# Substitutions in a minibinder against an Algoriphagus chaperonin

Target chaperonin, possibly a single domain: MITQIEMLAHFLPLLETSGKRYKKKSMVRAKKAQAGLVVVTKTSDGDETKNTAETGDWLVENQTSTNELYLVKAETFKKKYSLVQSLEQGWGCYQPKGEISGLIVGKDHLEAFGATSVMEFQAPWKDTMIVKPGDMLVVPPEKDEIYRIAIKEFGETYVEI

Starting binder: QRLPSRRQRRRFLRQMLERLQSMSPEEQEEFERRFAGGSGRSSSRRNANRHNPDYDYDRWTVAEMIRVIKRLLAAL

The two are predicted to dock like this:
């Protein structure tokens, strides 16, 4: 299993020379969460996760086809989101500030790991992730994790800076 | 450029090692539990095609990452 560190050691230098920077196209709606609020997030495979808000958490709603809800810690929210416009009932429209660096994976990148057309590696969240030629590999500015986004979804979500 | 140099890989590994070894216990806990949503039991196995890096999830431990870095440095 190819580790996060192995992926980063290989791809960060390539991102430095050949990568591009991106940010999310869409704003989010967000408000301070009431402590004790239970937030249910459904995944694409039908599984359900539940998280309970703690003091200081923010409730965030993505403006995607699923309008998924999630909780973000106050410290992270302050770092990664900027108020664009106040809304009613404590909601605001926020621009995600985070940028990512990314590159489109080529077959030669995978061959460096002995893969032919599909490669498995450790996701940041302790699961197996796959990457194929044509997929986007991305890292956050902290350069401490790497993950895959399918090129179609990437194009729908991100814009080059 | 399709392959990084050995020097570039070594540079990253050394920088990451220093960063991880310099973390306080509080910084380690924050790193390992990214967004530390204590009551949340997010199924990390359900984030395989994630668009939003701000979701709560558990990371690989700092100790595990340090062990891998040291192994790779020794091999370079």
């Amino acid at each position: 299993m190819i580790t996060q560190i192995e992926m980063l050691a290989h791809f960060l230098p390539l991102l430095e020379t050949s990568g591009k920077r991106y940010k999310k196209k869409s704003m989010v709606r967000a408000k301070k969460a009431q402590a004790g609020l239970v937030v249910v997030t459904k995944t694409s495979d039908g599984d359900e996760t539940k998280n309970t808000a703690e003091t200081g958490d923010w409730l965030v709603e993505n403006q995607t086809s699923t309008n998924e809800l999630y909780l973000v810690k106050a410290e992270t929210f302050k770092k990664k989101y900027s108020l664009v416009q106040s809304l009613e009932q404590g909601w605001g429209c926020y621009q995600p500030k985070g940028e990512i660096s990314g590159l489109i994976v080529g077959k030669d990148h995978l061959e460096a790991f002995g893969a032919t057309s599909v490669m498995e590696f450790q996701a940041p969240w302790k699961d197996t992730m796959i990457v194929k030629p044509g997929d986007m590999l991305v890292v956050p500015p902290e350069k401490d994790e790497i993950y895959r986004i399918a090129i179609k979804e990437f194009g729908e979500t991100y814009v080059e800076i | 450029q399709r392959l990084p140099s050995r020097r570039q890989r070594r540079r990253f590994l050394r920088q990451m090692l220093e960063r991880l070894q310099s973390m306080s216990p509080e910084e380690q806990e924050e790193f390992e539990r990214r967004f530390a949503g204590g009551s949340g039991r997010s199924s990390s196995r359900r984030n395989a095609n994630r668009h939003n890096p701000d979701y709560d999830y558990d990371r690989w431990t700092v100790a595990e990452m340090i062990r891998v870095i040291k192994r790779l440095l020794a091999a370079l």

The site had two chemically distinct parts. The binder's first and third helices covered a largely nonpolar target helix bearing I5, L8, A9, L12 and P13. A long binder loop lay across target P124 and W125, beside the acidic pair D144 and E145. All structures and effects on binding described here came from prediction, not laboratory measurement.

## Step 1. R19Y+R59E

Both binder arginines formed salt bridges with target D144, and R59 also paired with target E145. With R19Y+R59E in place, predicted binding fell sharply, and the starting sequence remained the working design. No reliable pose emerged. Losing two positive charges and adding a negative one probably disfavored the acidic patch.

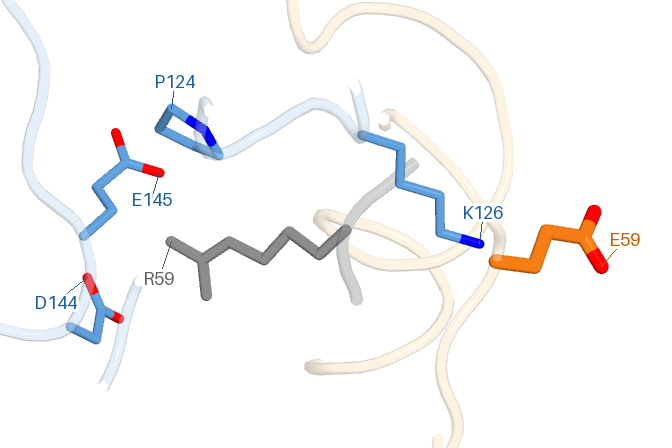
R59E overlaid on the earlier pose, with the old side chain gray, the new one orange and target P124, K126, D144 and E145 blue. In every panel, a dashed line is a polar contact in that particular model; some don't hold up in repeat predictions, and the text doesn't count them.

## Step 2. R11A

Binder R11, in helix 1, formed a salt bridge with target E16. The R11A variant gained predicted affinity and became the working design. The alanine made no steady contact, and binder F35 left target T76. These contacts did not explain the gain, although alanine generally suits helices.

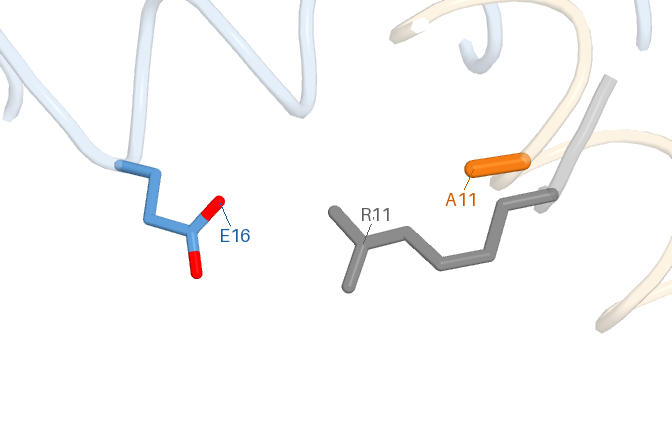
R11A beside target E16.

## Step 3. D58G+M65L

Binder loop residue D58 grazed target P124, W125 and K126, while M65 in helix 3 rested against target I5. For D58G+M65L, the model expected binding to fall steeply, and the pair was discarded. The binder could not be placed with confidence. A looser loop or a poorly fitting branched leucine could have been responsible.

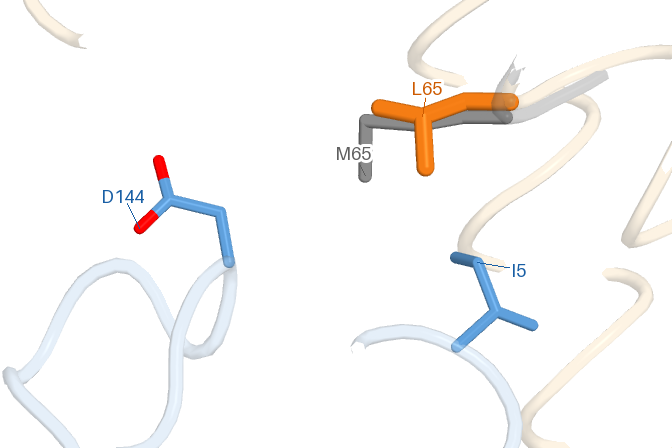
M65L overlaid on the earlier pose, with target I5 and D144.

## Step 4. A36P+Y57M+E64S

Binder loop residue Y57 lay against target P124 and W125 and hydrogen-bonded to E145. Binder A36 (loop) and E64 (helix 3) only brushed target K73 and Q122, respectively. With A36P+Y57M+E64S in place, modelled binding dropped greatly, and none was kept. The pose was uncertain. Loss of the tyrosine's ring and hydroxyl was a plausible cause, but was not isolated.

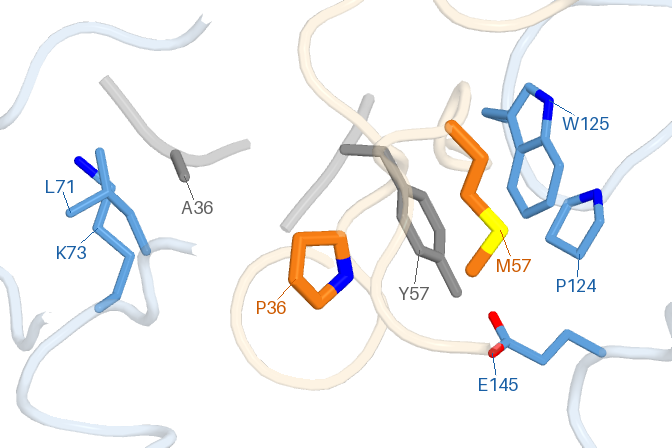
Y57M and A36P overlaid on the earlier pose, with target L71, K73, P124, W125 and E145.

## Step 5. P4M

P4, in the binder's N-terminal loop, nestled against target H10, P13 and L14. The P4M variant lost much of its predicted affinity and was set aside. No dependable pose was found, suggesting that the compact, rigid proline fitted this surface better than a long, flexible side chain.

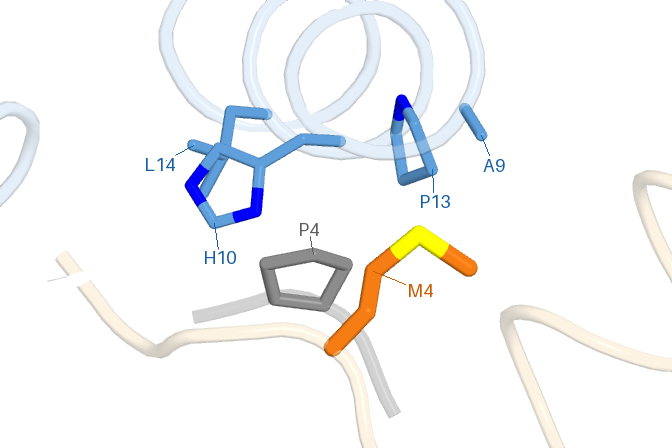
P4M with target A9, H10, P13 and L14.

## Step 6. V68T

Binder V68, in helix 3, contacted target T3 and I5. For V68T, the model expected much weaker binding, so valine stayed. Threonine touched the same residues, but binder W60 lost a hydrogen bond to the target W125 backbone. Since threonine resembles valine in shape, the likely cost was a hydroxyl against nonpolar I5.

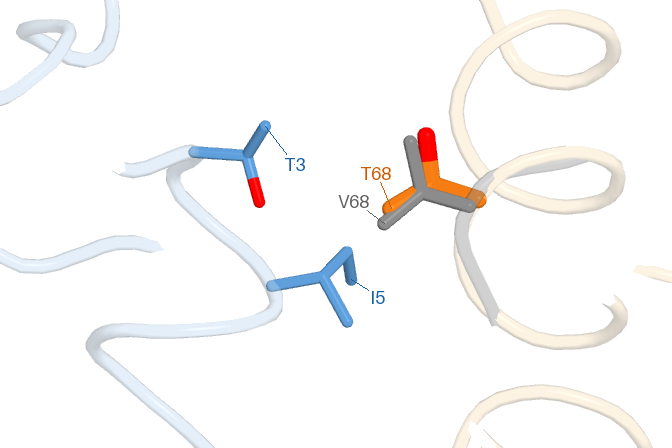
V68T with target T3 and I5.

## Step 7. V68N

The same binder valine, against target T3 and I5, was changed to asparagine. With V68N in place, computed binding fell sharply, and valine was again retained. Asparagine hydrogen-bonded to target T3 and the pose shifted, adding salt bridges from binder R34 and E64 to target D144 and K126, respectively. Binder W60 lost the same bond as in step 6. The added polar contacts apparently could not replace nonpolar packing.

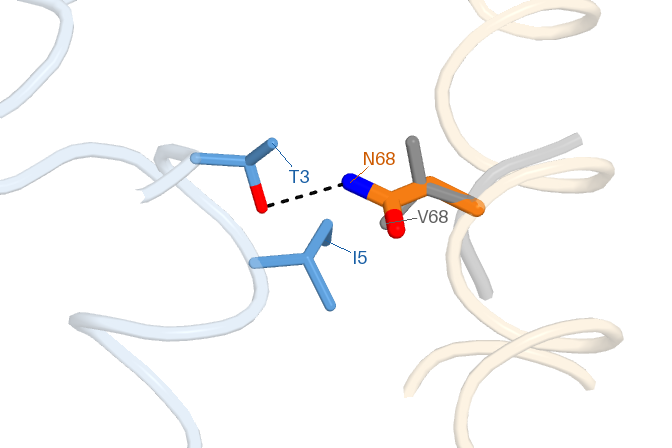
V68N with target T3 and I5.

## Step 8. R2L+H51N+Y55F

In the binder's loops, R2 grazed target L14, H51 hydrogen-bonded to target E68 and Y158, and Y55 lay against target Y70. The R2L+H51N+Y55F variant gained predicted affinity and became the working design. Binder L2 now met target D108, F55 moved onto target W125, and N51 only skimmed target R148. Binder Q1, L3 and M16 gained contacts with target L14, A112 and D144, respectively. Broader packing may have outweighed the lost hydrogen bonding, though no single substitution could be credited.

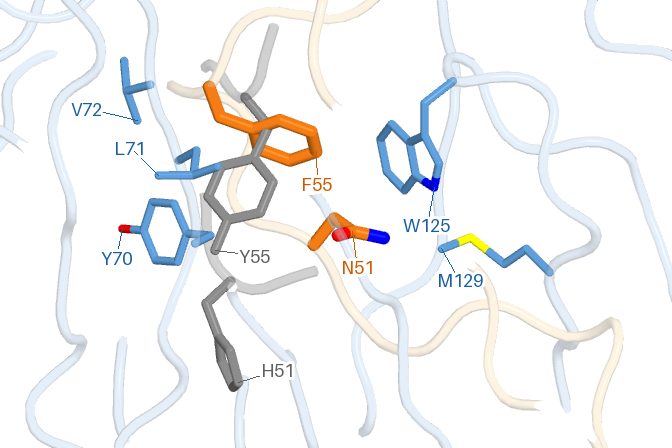
H51N and Y55F, with the old binder overlaid on the new pose, near target Y70, L71, V72, W125 and M129.

## Step 9. L2S+F12L

Binder L2 touched target D108, and F12 in helix 1 covered target L8, A9 and L12. For L2S+F12L, the model expected binding to fall, and neither was adopted. In a shifted pose, the serine brushed target L14, while the new leucine reached target A9, L12 and P13 but not L8. Reduced nonpolar bulk at either position may have loosened the fit.

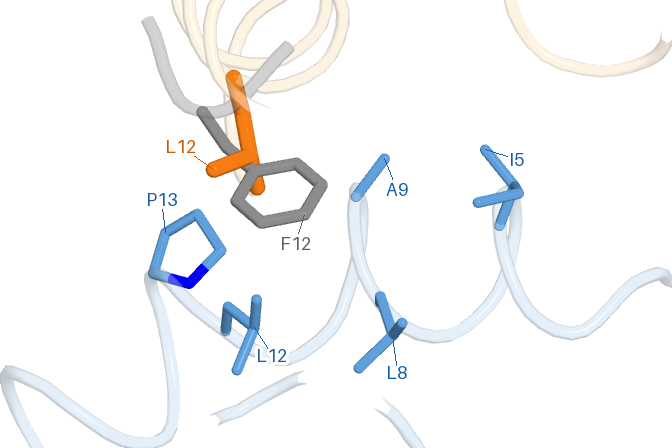
F12L with target I5, L8, A9, L12 and P13.

## Step 10. R46E

Binder loop residue R46 formed a salt bridge with target E120 and leaned on T128. With R46E in place, predicted binding fell, so arginine was kept. The glutamate made only glancing contact with target I130 and R148. Charge reversal probably turned attraction to target E120 into repulsion.

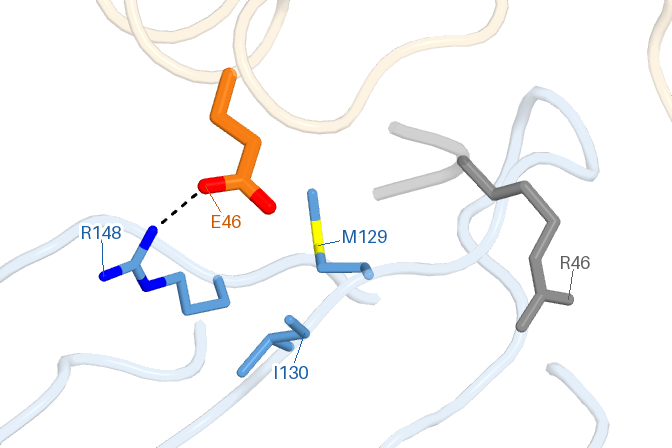
R46E, with the old binder overlaid on the new pose, near target M129, I130 and R148.

## Step 11. F31D

Binder F31, in helix 2, rested against target D144. The F31D variant suffered a large loss of computed affinity and was dropped. Its placement was unreliable, plausibly because aspartate removed the ring's packing and set one carboxylate beside another.

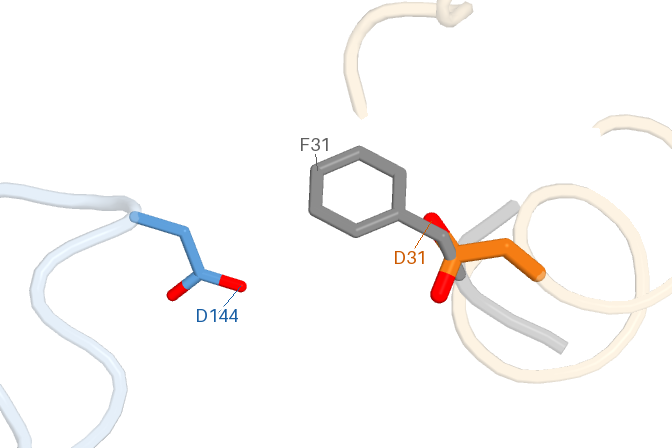
F31D beside target D144.

## Step 12. A36V+R41Q+F55Q

Binder loop residues A36 and R41 had no persistent partners, whereas F55 lay on target W125. For A36V+R41Q+F55Q, the model expected weaker binding, and the working design was unchanged. The pose shifted, with binder V36 meeting target E54 and K73, Q55 turning to target Y70, and Q41 remaining free. Loss of aromatic packing on target W125 may have outweighed the new contacts.

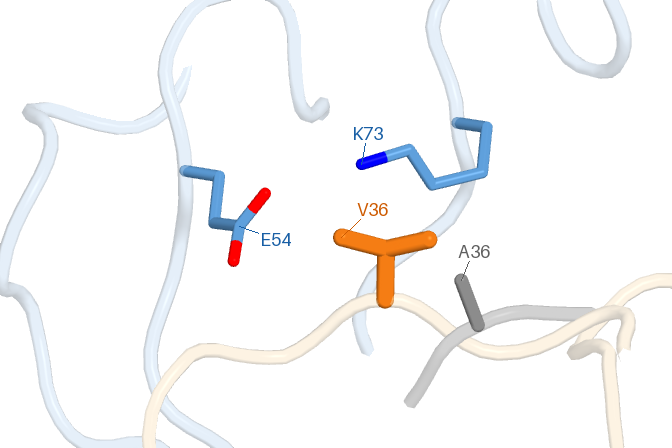
A36V with target E54 and K73.

## Step 13. F12M+Y57L

Binder F12 covered target L8, A9 and L12, and binder Y57 engaged target P124, W125 and E145. With F12M+Y57L in place, modelled binding fell steeply, and both rings were retained. No trustworthy pose resulted. As in steps 4 and 9, losing an aromatic side chain was a possible cause, but neither position was changed alone.

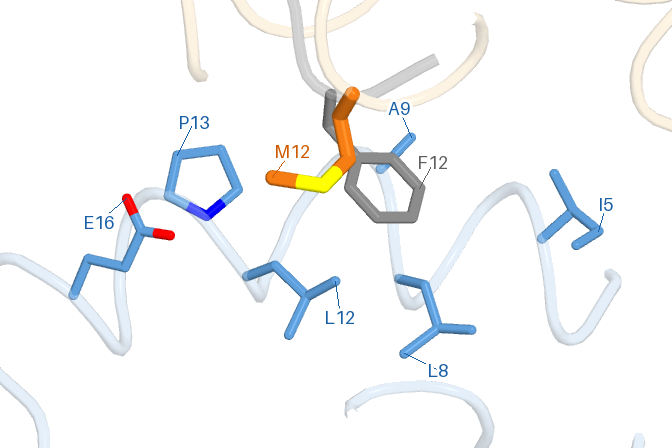
F12M with target I5, L8, A9, L12, P13 and E16.

## Step 14. F35E+W60A

In the binder's loops, F35 had no steady contact, while W60 lay against target Q4, Q122 and K126 and hydrogen-bonded to the A123 backbone. The F35E+W60A variant gained predicted affinity and became the working design. The glutamate only grazed target T76, and the alanine target P124 and K126. The contacts did not account for the gain, but the tryptophan's interactions were evidently dispensable in this combination.

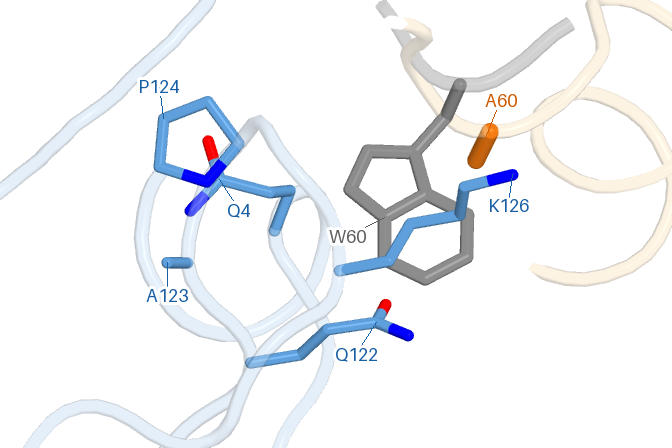
W60A with target Q4, Q122, A123, P124 and K126.

## Step 15. R59E

Binder loop residue R59 formed salt bridges with target D144 and E145 and hydrogen-bonded to the D144 backbone. For R59E, the model expected a large fall in binding, so arginine stayed. The pose could not be defined confidently. Unlike step 1, this isolated the charge reversal, supporting the inference that the acidic pair favors a positive partner.

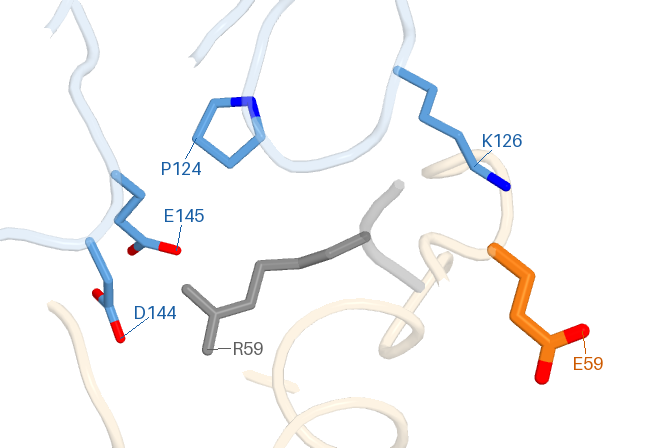
R59E overlaid on the earlier pose, with target P124, K126, D144 and E145.

## Step 16. D58T+R59G

Binder D58 skimmed target P124, W125 and K126, while R59 bridged the target's acidic pair. With D58T+R59G in place, predicted binding dropped sharply, and the pair was rejected. Again no reliable pose emerged. Removing the arginine may have been costly even without charge reversal, although D58T could have contributed.

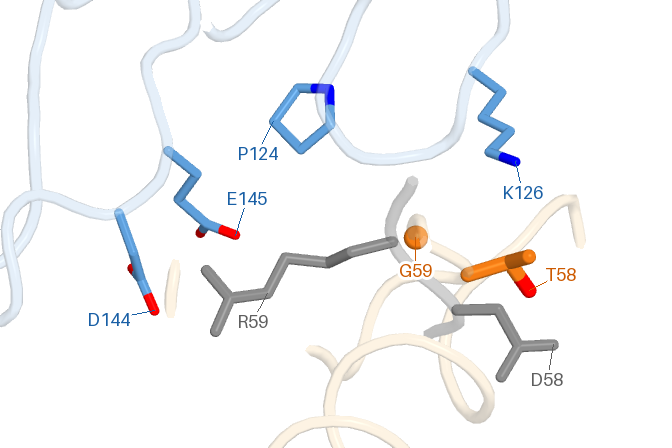
R59G and D58T with target P124, K126, D144 and E145.

## Step 17. R45N

Binder loop residue R45 lightly touched target T49 and D127. The R45N variant roughly kept its predicted affinity and was not carried forward. Asparagine made no steady contact, consistent with a peripheral position.

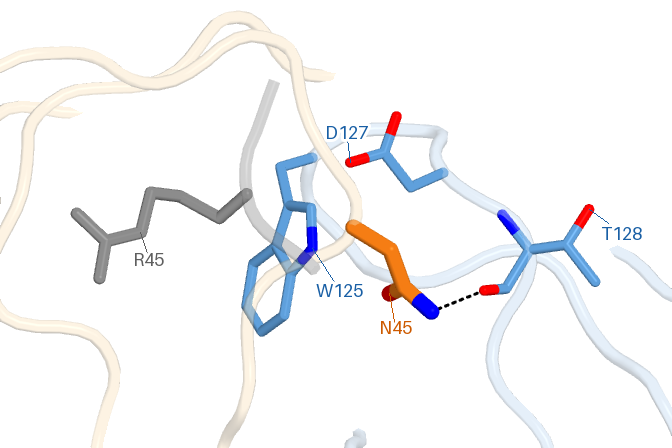
R45N, with the old binder overlaid on the new pose, near target W125, D127 and T128.

## The final design and the target's preferences

The best design came from step 14 and carried R2L+R11A+F35E+H51N+Y55F+W60A. Its interface was confidently modelled, and it was predicted to bind far better than the starting binder.

Final binder: QLLPSRRQRRAFLRQMLERLQSMSPEEQEEFERREAGGSGRSSSRRNANRNNPDFDYDRATVAEMIRVIKRLLAAL

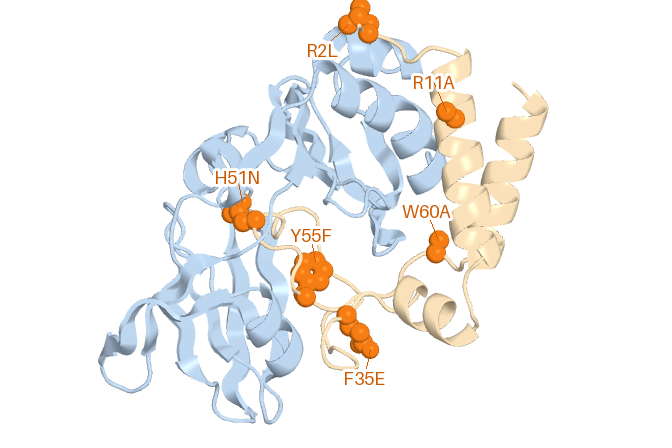
The final complex, with the target pale blue, the binder pale orange and the substituted side chains as orange spheres.

Along the target's N-terminal helix, the predictions favored nonpolar binder side chains: proline at 4 and valine at 68 and, on the weaker evidence of combined substitutions, phenylalanine at 12 and methionine at 65. At target D144 and E145, they favored the positive charge of binder R59 and the ring of F31, with R19 supplying a further salt bridge. Around target W125, they appeared to favor aromatic residues at binder positions 55 and 57, though these were never varied alone.

The predictions disfavored acidic side chains at binder positions 31, 46 and 59, polar ones at 68, and methionine at 4. They accommodated alanine at 11 and, alongside F35E, at 60, so not every salt bridge or bulky contact needed to be preserved.